Binder design against a bacterial aspartyl protease family protein

Target sequence: MSVTIEQNAGKALVAQGKAVPPPQVGFALIDTGASNSCIDEQAAQKLGLPVIDQGFMLSATHEKVACNIYPVLITTPIMNFNVPRAMGASLAAHGLVAIVGRDVLQRCNFFYNGLTGEFTLSV

Starting binder sequence: NRRILRVRRIEDEDDDDDDVVTFLYEVEHITIKDDGTVKKRTVTFKIKFPKSLAQRDRLLVPVVVSAAQ

This is the structural model for those sequences.
């Protein structure tokens, strides 16, 4: 995979950590259908995040699937969002480190132009 | 200040191996300062996906994830 200039910007953001697990860099899906944001389970483990609660997600067959709840910080190019109750999910197979839901989007202006495929986040 | 992130997928590249496709995204970072000064930077990034995922229009943003404060 080739993520050229933006990958370098993400690496620069990581350089500030001390005596903590390294931040996890990647891509998040913007999902207005999600009430709560999610973090990739393996990313949560690499970060050493505490499991602060247990939650549930609905599978495609409407079966409840248990998930861990993690406190995370999601840093975007325009601001940082605390997500105190992010849901752990297997996201790496989908090319994602996180899903950004309405718990984050409610703090932004979000515009999606379906005719062009362009979207805007602003604060 | 006011900060704006504008993202769009500007083309699909179908020159990858096997079950992978590359998407090209354009990201524009705009800052409007209180004195009216506008700073704008545009960067492009490429993302490779399995072709099974490439059939869906996905709104992606680059992020760094770390422990909450």
């Amino acid at each position: 995979m080739s993520v050229t200039i933006e990958q370098n910007a993400g690496k620069a953001l990581v350089a500030q950590g001390k005596a903590v697990p390294p931040p996890q860099v990647g891509f998040a899906l913007i999902d207005t259908g999600a009430s709560n944001s999610c973090i990739d389970e393996q990313a949560a483990q690499k970060l050493g995040l505490p499991v602060i609660d247990q939650g549930f997600m609905l599978s495609a067959t409407h079966e409840k699937v248990a998930c861990n709840i993690y406190p995370v910080l999601i840093t975007t190019p325009i601001m940082n969002f605390n997500v105190p109750r992010a849901m752990g999910a297997s996201l790496a197979a989908h090319g994602l480190v996180a899903i950004v839901g309405r718990d984050v989007l409610q703090r932004c202006n979000f515009f999606y132009n379906g005719l062009t495929g362009e979207f805007t986040l602003s604060v | 200040n006011r900060r704006i992130l504008r993202v769009r997928r500007i083309e699909d590249e179908d020159d990858d191996d096997d079950d992978v496709v590359t998407f090209l995204y354009e990201v524009e970072h705009i800052t409007i300062k209180d004195d009216g000064t506008v700073k704008k930077r545009t960067v492009t990034f490429k993302i490779k996906f399995p072709k099974s995922l490439a059939q869906r229009d996905r709104l992606l943003v680059p992020v760094v994830v770390s422990a909450a404060q």

All structures and effects on binding described here were computed, and none was measured.

Variant 1. The bottom line on V43L and V61E was much poorer predicted binding. Binder V43, in strand 3, had only grazed target I5, while V61, in strand 4, had made a backbone hydrogen bond with target A28 and packed against A28 and I30. The variant could not be placed reliably on the target. A charge in this nonpolar site was the likelier cause, though neither substitution was tried alone. Both were dropped.

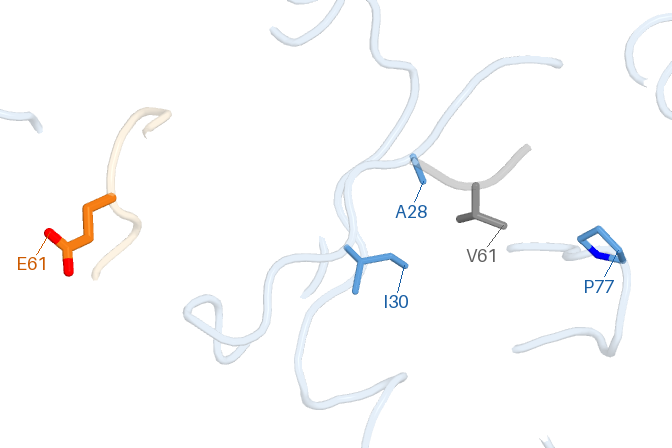
V61E laid onto the parent's pose near target A28, I30 and P77, with the old side chain gray, the new one orange and target residues blue. Each close-up shows one of several predicted models, with close polar atoms joined by dashes; the text goes by what most predictions agree on, which may be fewer bonds.

Variant 2. P62V with A68P registered as a likely no-op for predicted affinity. In strand 4, valine lay against target F27 as proline had, and in the following loop binder P68 kept alanine's contacts with target P71 and V72. These compact, nonpolar replacements appeared to do the same job, and the parent sequence was retained.

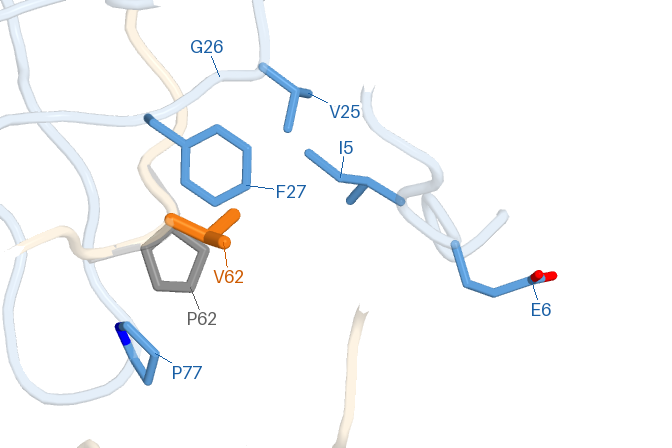
P62V beside target V25, G26, F27 and P77.

Variant 3. With R6E and H29M in place, the binder roughly matched the parent sequence in predicted binding. Binder R6, in strand 1, gave up a salt bridge with target E118 and left two negative charges close together. In strand 2, methionine packed against target P77, which histidine had only brushed. Either the salt bridge mattered little or the new packing offset its loss. Neither substitution was kept.

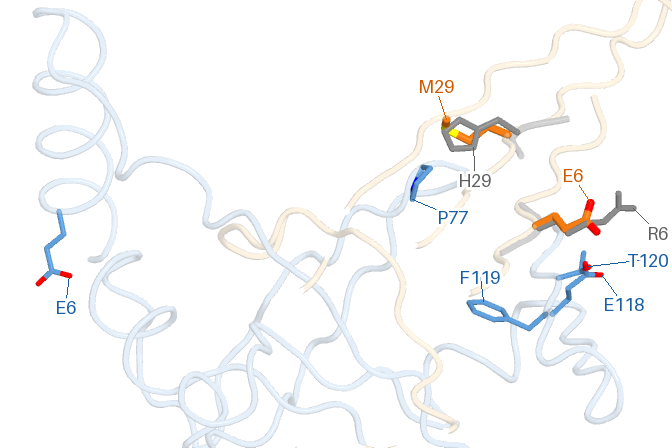
R6E and H29M with target P77, E118, F119 and T120.

Variant 4. When the binder carried R3I and R6I, its predicted affinity fell. Binder R3, in strand 1, had packed against target I78 and hydrogen-bonded to the backbones of I78 and V123; isoleucine touched target M79 instead. Binder I6 rested on target E118 and T120, while binder R8 took over the salt bridge. Since removing R6 had been tolerated in variant 3, the lost bonds at position 3 seemed the better explanation. The pair was discarded.

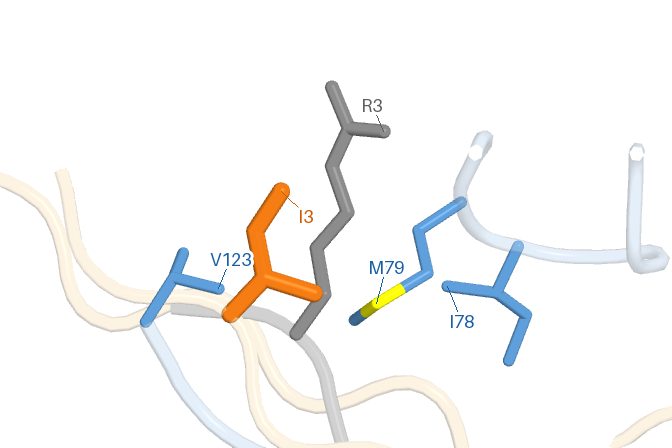
R3I near target I78, M79 and V123.

Variant 5. The net result of R6A, L59P and L60N was poorer predicted binding. Binder A6 lost the salt bridge to target E118, and N60, in strand 4, lay against target F27 where leucine had covered L29. Binder P59, in the preceding loop, kept leucine's backbone bond to target I30 and its packing on I30, F110, Y112 and F119. The pose shifted, perhaps because a rigid proline and a polar asparagine suited this hydrophobic stretch poorly. The parent sequence stood.

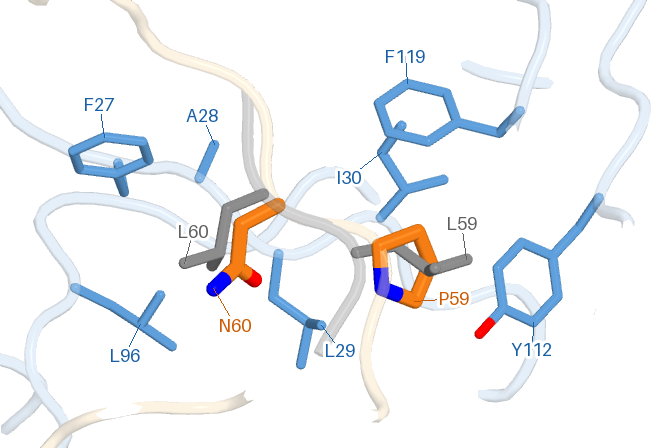
L59P and L60N among target F27, L29, I30, Y112 and F119.

Variant 6. V27M with L59W was flagged for a predicted affinity gain. Binder M27 reached from strand 2 to target P77, where valine had made no steady contact. Binder W59 kept the backbone bond to target I30 and the same neighbors, I30, F110, Y112 and F119. Its broad ring plausibly filled this largely aromatic pocket more fully, although the methionine could also have contributed. Both substitutions entered the parent sequence.

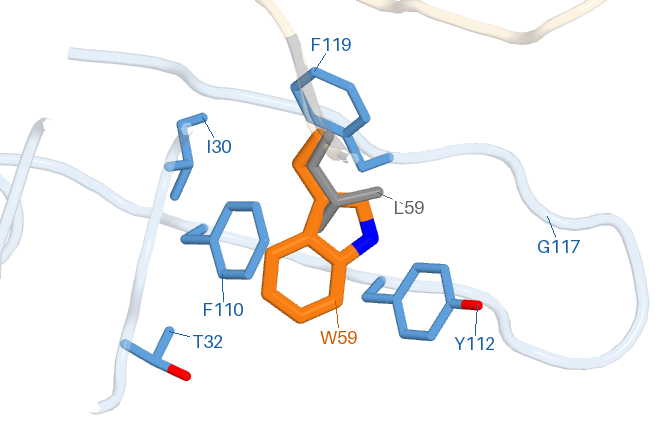
L59W among target I30, F110, Y112 and F119.

Variant 7. With V7A and V65Y, the binder underperformed the parent sequence in the prediction. Binder A7, in strand 1, retained its backbone bond and packing with target F119. In strand 4, Y65 kept valine's contacts with target Q24, I39 and V97, reached A43, L47, V72 and I74, and hydrogen-bonded to the V97 backbone. The longer contact list did not explain the decline; tyrosine may have crowded the site, or alanine may have covered F119 too thinly. Both were set aside.

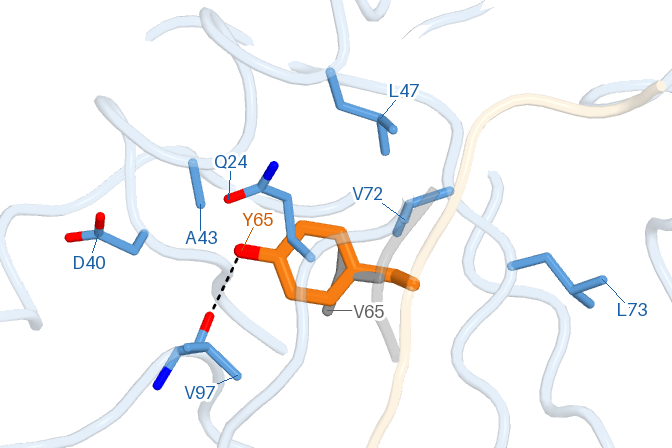
V65Y among target Q24, A43, L47, V72 and V97.

Variant 8. Once the binder carried D18P, F49V and L53Y, its predicted affinity rose. Binder Y53, in helix 1, packed against target H94 and G95, where leucine had met only H94. Binder V49, in strand 3, settled on target F27, whereas phenylalanine had skimmed H94 and G95. Loop position 18 had no steady contact before or after. A flat ring lying along the target loop may have helped, and the gain came despite binder R6 losing its salt bridge. All three were carried forward.

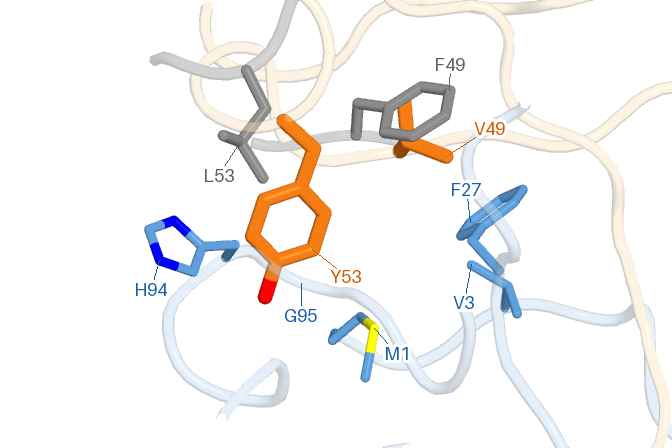
L53Y and F49V near target F27, H94 and G95, with the old binder laid onto the new pose.

Variant 9. On balance, N1S, R58K, V63I and Q69D left predicted binding about the same. Binder I63, in strand 4, kept its backbone bond to target G26 and extended its packing from A28 and I74 to T76 and V97. Against that, binder K58 lost arginine's bond to the target H94 backbone, and D69 loosened its contact with target L73. Position 1 only grazed target V123 either way. Small gains and losses may have cancelled, and none was adopted.

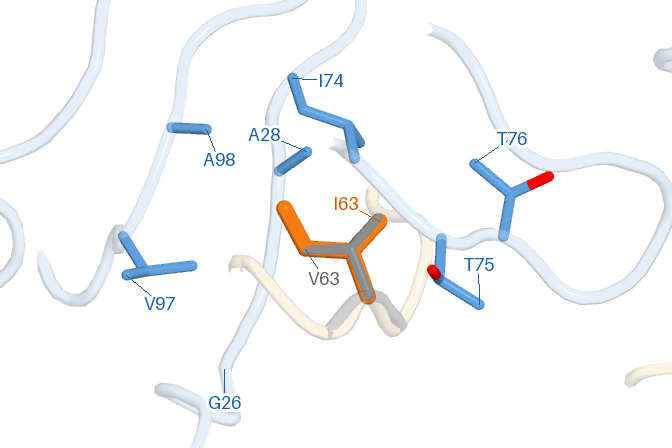
V63I among target G26, A28, I74, T76 and V97.

Variant 10. L5P with Y53A was flagged for a large predicted affinity loss. Binder L5, in strand 1, had packed on target P77 and made a backbone bond with L121. Proline, which lacks the amide hydrogen used in strand pairing, held no steady contact, and binder A53 no longer reached target H94 or G95. The pose moved and binder R3 lost its hold on target I78 and V123, suggesting that strand 1 had peeled away. Both substitutions were rejected.

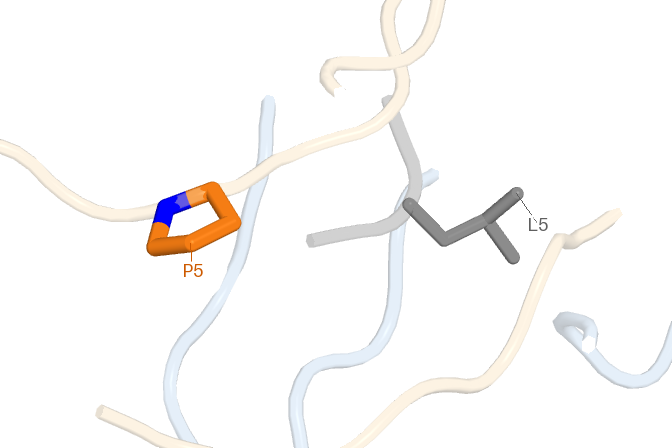
L5P, with the old binder laid onto the new pose and no target residue close enough to draw.

Variant 11. With M27V, I47V, S52A and D57Y in place, the binder outperformed the parent sequence in predicted binding. Binder D57, in the loop after helix 1, had made no steady contact. Tyrosine there packed against target L29 and L96 and hydrogen-bonded to the H94 backbone, a bond binder R58 gave up. This cover for two leucines was the most plausible source of the gain, though it was not isolated. Binder V27 and V47 kept their contacts with target P77 and F27 respectively, so methionine was not needed to reach P77. Position 52 stayed off the interface. All four joined the parent sequence.

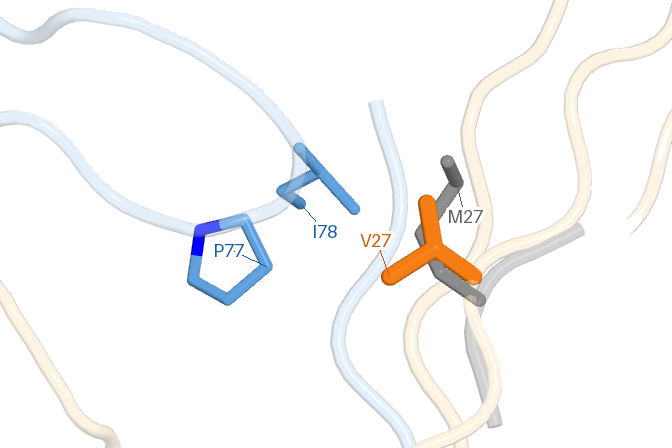
M27V beside target P77 and I78.

Variant 12. When the binder carried Y57S, R58L and W59V, its predicted affinity fell sharply. Binder S57 lost tyrosine's contacts with target L29, H94 and L96, and L58 lost arginine's faint touch on target Y112 and F119. Binder V59 still met target I30, F110, Y112 and F119, but with far less bulk. Stripping both aromatic rings from this loop probably left the hydrophobic surface underfilled. The parent sequence was unchanged.

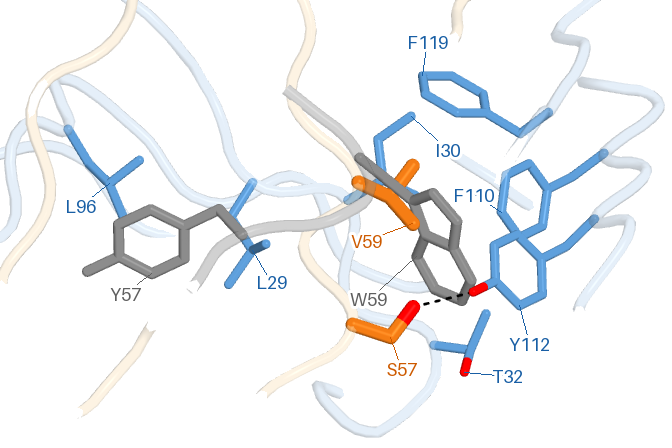
W59V and Y57S with target L29, I30, L96, F110, Y112 and F119.

Variant 13. The verdict on Y53E, R58Y and L60H was much poorer predicted binding. Binder E53 lost tyrosine's packing and hydrogen bond at target G95, and H60 kept target F27 but traded L29 for L96. Binder Y58 gained a hydrogen bond to target Y112 and packed on Y112 and G117. That apparently could not offset an empty G95 site and a more polar residue at position 60, echoing variants 10 and 5. None was retained.

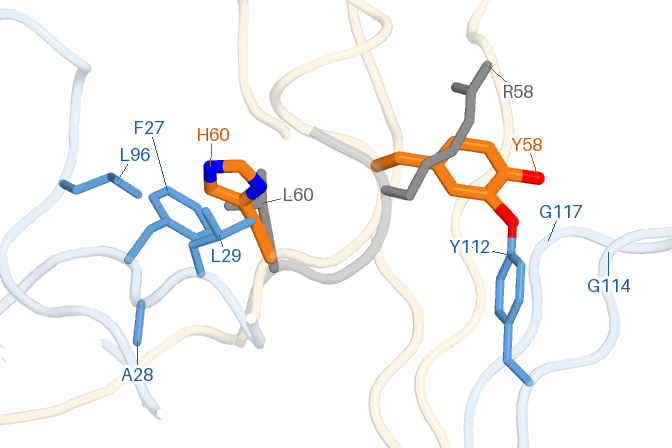
L60H and R58Y near target F27, L29, L96, Y112 and G117.

Variant 14. K46S, V47Q and P50V, all in strand 3, were flagged for a large predicted affinity loss. Binder Q47 stayed on target F27 and added a bond to the G95 backbone. Binder S46 grazed target F27, where lysine had no steady contact, and position 50 remained clear of the target. Farther off, binder R2, R3 and V27 lost interactions with target S122, I78 and P77 respectively. The local contacts did not account for the drop, which may have reflected a disturbed binder sheet. The set was dropped.

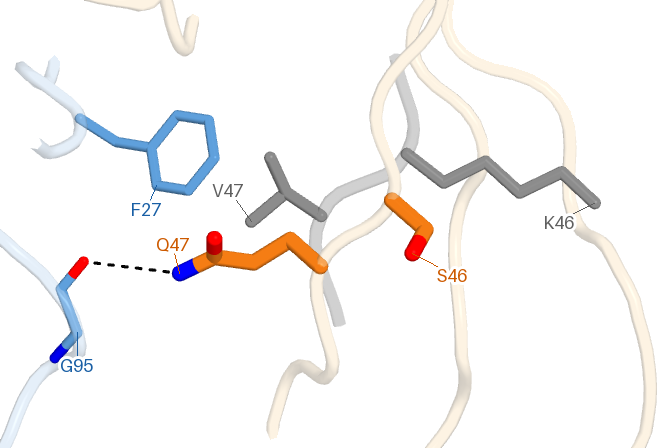
V47Q and K46S near target F27 and G95, with the old binder laid onto the new pose.

Variant 15. With K46S and A68T, the binder fell far short of the parent sequence in predicted binding. Binder T68 kept alanine's contacts with target P71 and V72, and S46 again just brushed target F27. Elsewhere, binder V27 and V61 came off target P77, and binder L60 came off F27. Sharing K46S with variant 14 hinted that the lysine supported the interface indirectly, though threonine could not be cleared. Neither was kept.

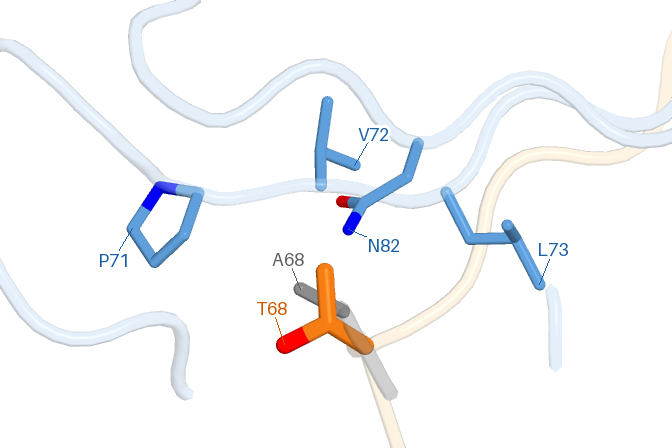
A68T beside target P71, V72, L73 and N82.

Variant 16. When the binder carried R3D, K46E, A68Y and Q69E, its predicted affinity dropped steeply. Binder D3 still touched target I78 but lost the bonds to the I78 and V123 backbones. Binder E46 grazed target F27, and E69 let go of target L73. Binder Y68 extended its packing beyond target P71 and V72 to N82 and P84, evidently too little to compensate. Replacing R3 or K46 had accompanied earlier declines, so either could have been responsible. All four were discarded.

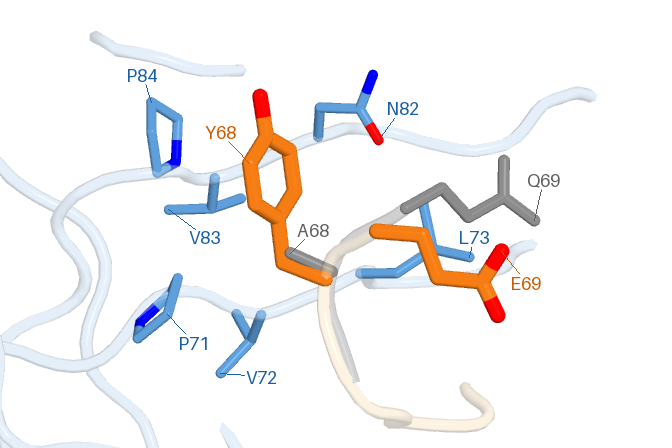
A68Y and Q69E near target P71, V72, L73, N82 and P84.

The best design overall was variant 11, with a confidently modelled interface and much better predicted binding than the start. It carried D18P, I47V, F49V, S52A, L53Y, D57Y and L59W, with position 27 back at valine.

Final binder sequence: NRRILRVRRIEDEDDDDPDVVTFLYEVEHITIKDDGTVKKRTVTFKVKVPKAYAQRYRWLVPVVVSAAQ

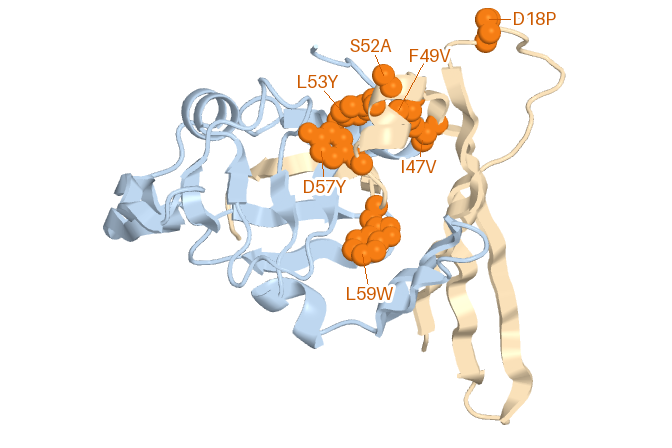
The final complex, with the target pale blue, the binder pale orange and side chains that differ from the start as orange spheres.

The predictions favored a binder that paired its backbone with the target's strands. Binder R3, L5 and V7 bonded to target V123, L121 and F119. Binder W59, V61, V63 and V65 bonded to target I30, A28, G26 and Q24, while V64 and S66 bonded to target T75 and L73. Compact nonpolar side chains suited binder positions 61 to 65, with leucine at 60 over target F27 and L29 and a small residue at 68.

They also favored aromatic rings at three binder positions: tryptophan at 59 against target I30, F110, Y112 and F119, tyrosine at 57 over target L29 and L96, and tyrosine at 53 on target G95. Binder R3 and K46 appeared worth preserving, whereas the salt bridge from binder R6 to target E118 looked dispensable.

The changes to avoid, each inferred from variants with several substitutions, were charge at binder position 61, proline at 5, polar residues at 47 or 60, bulk at 65, and shrinking the three aromatics. Extra contacts alone did not reliably improve predicted binding.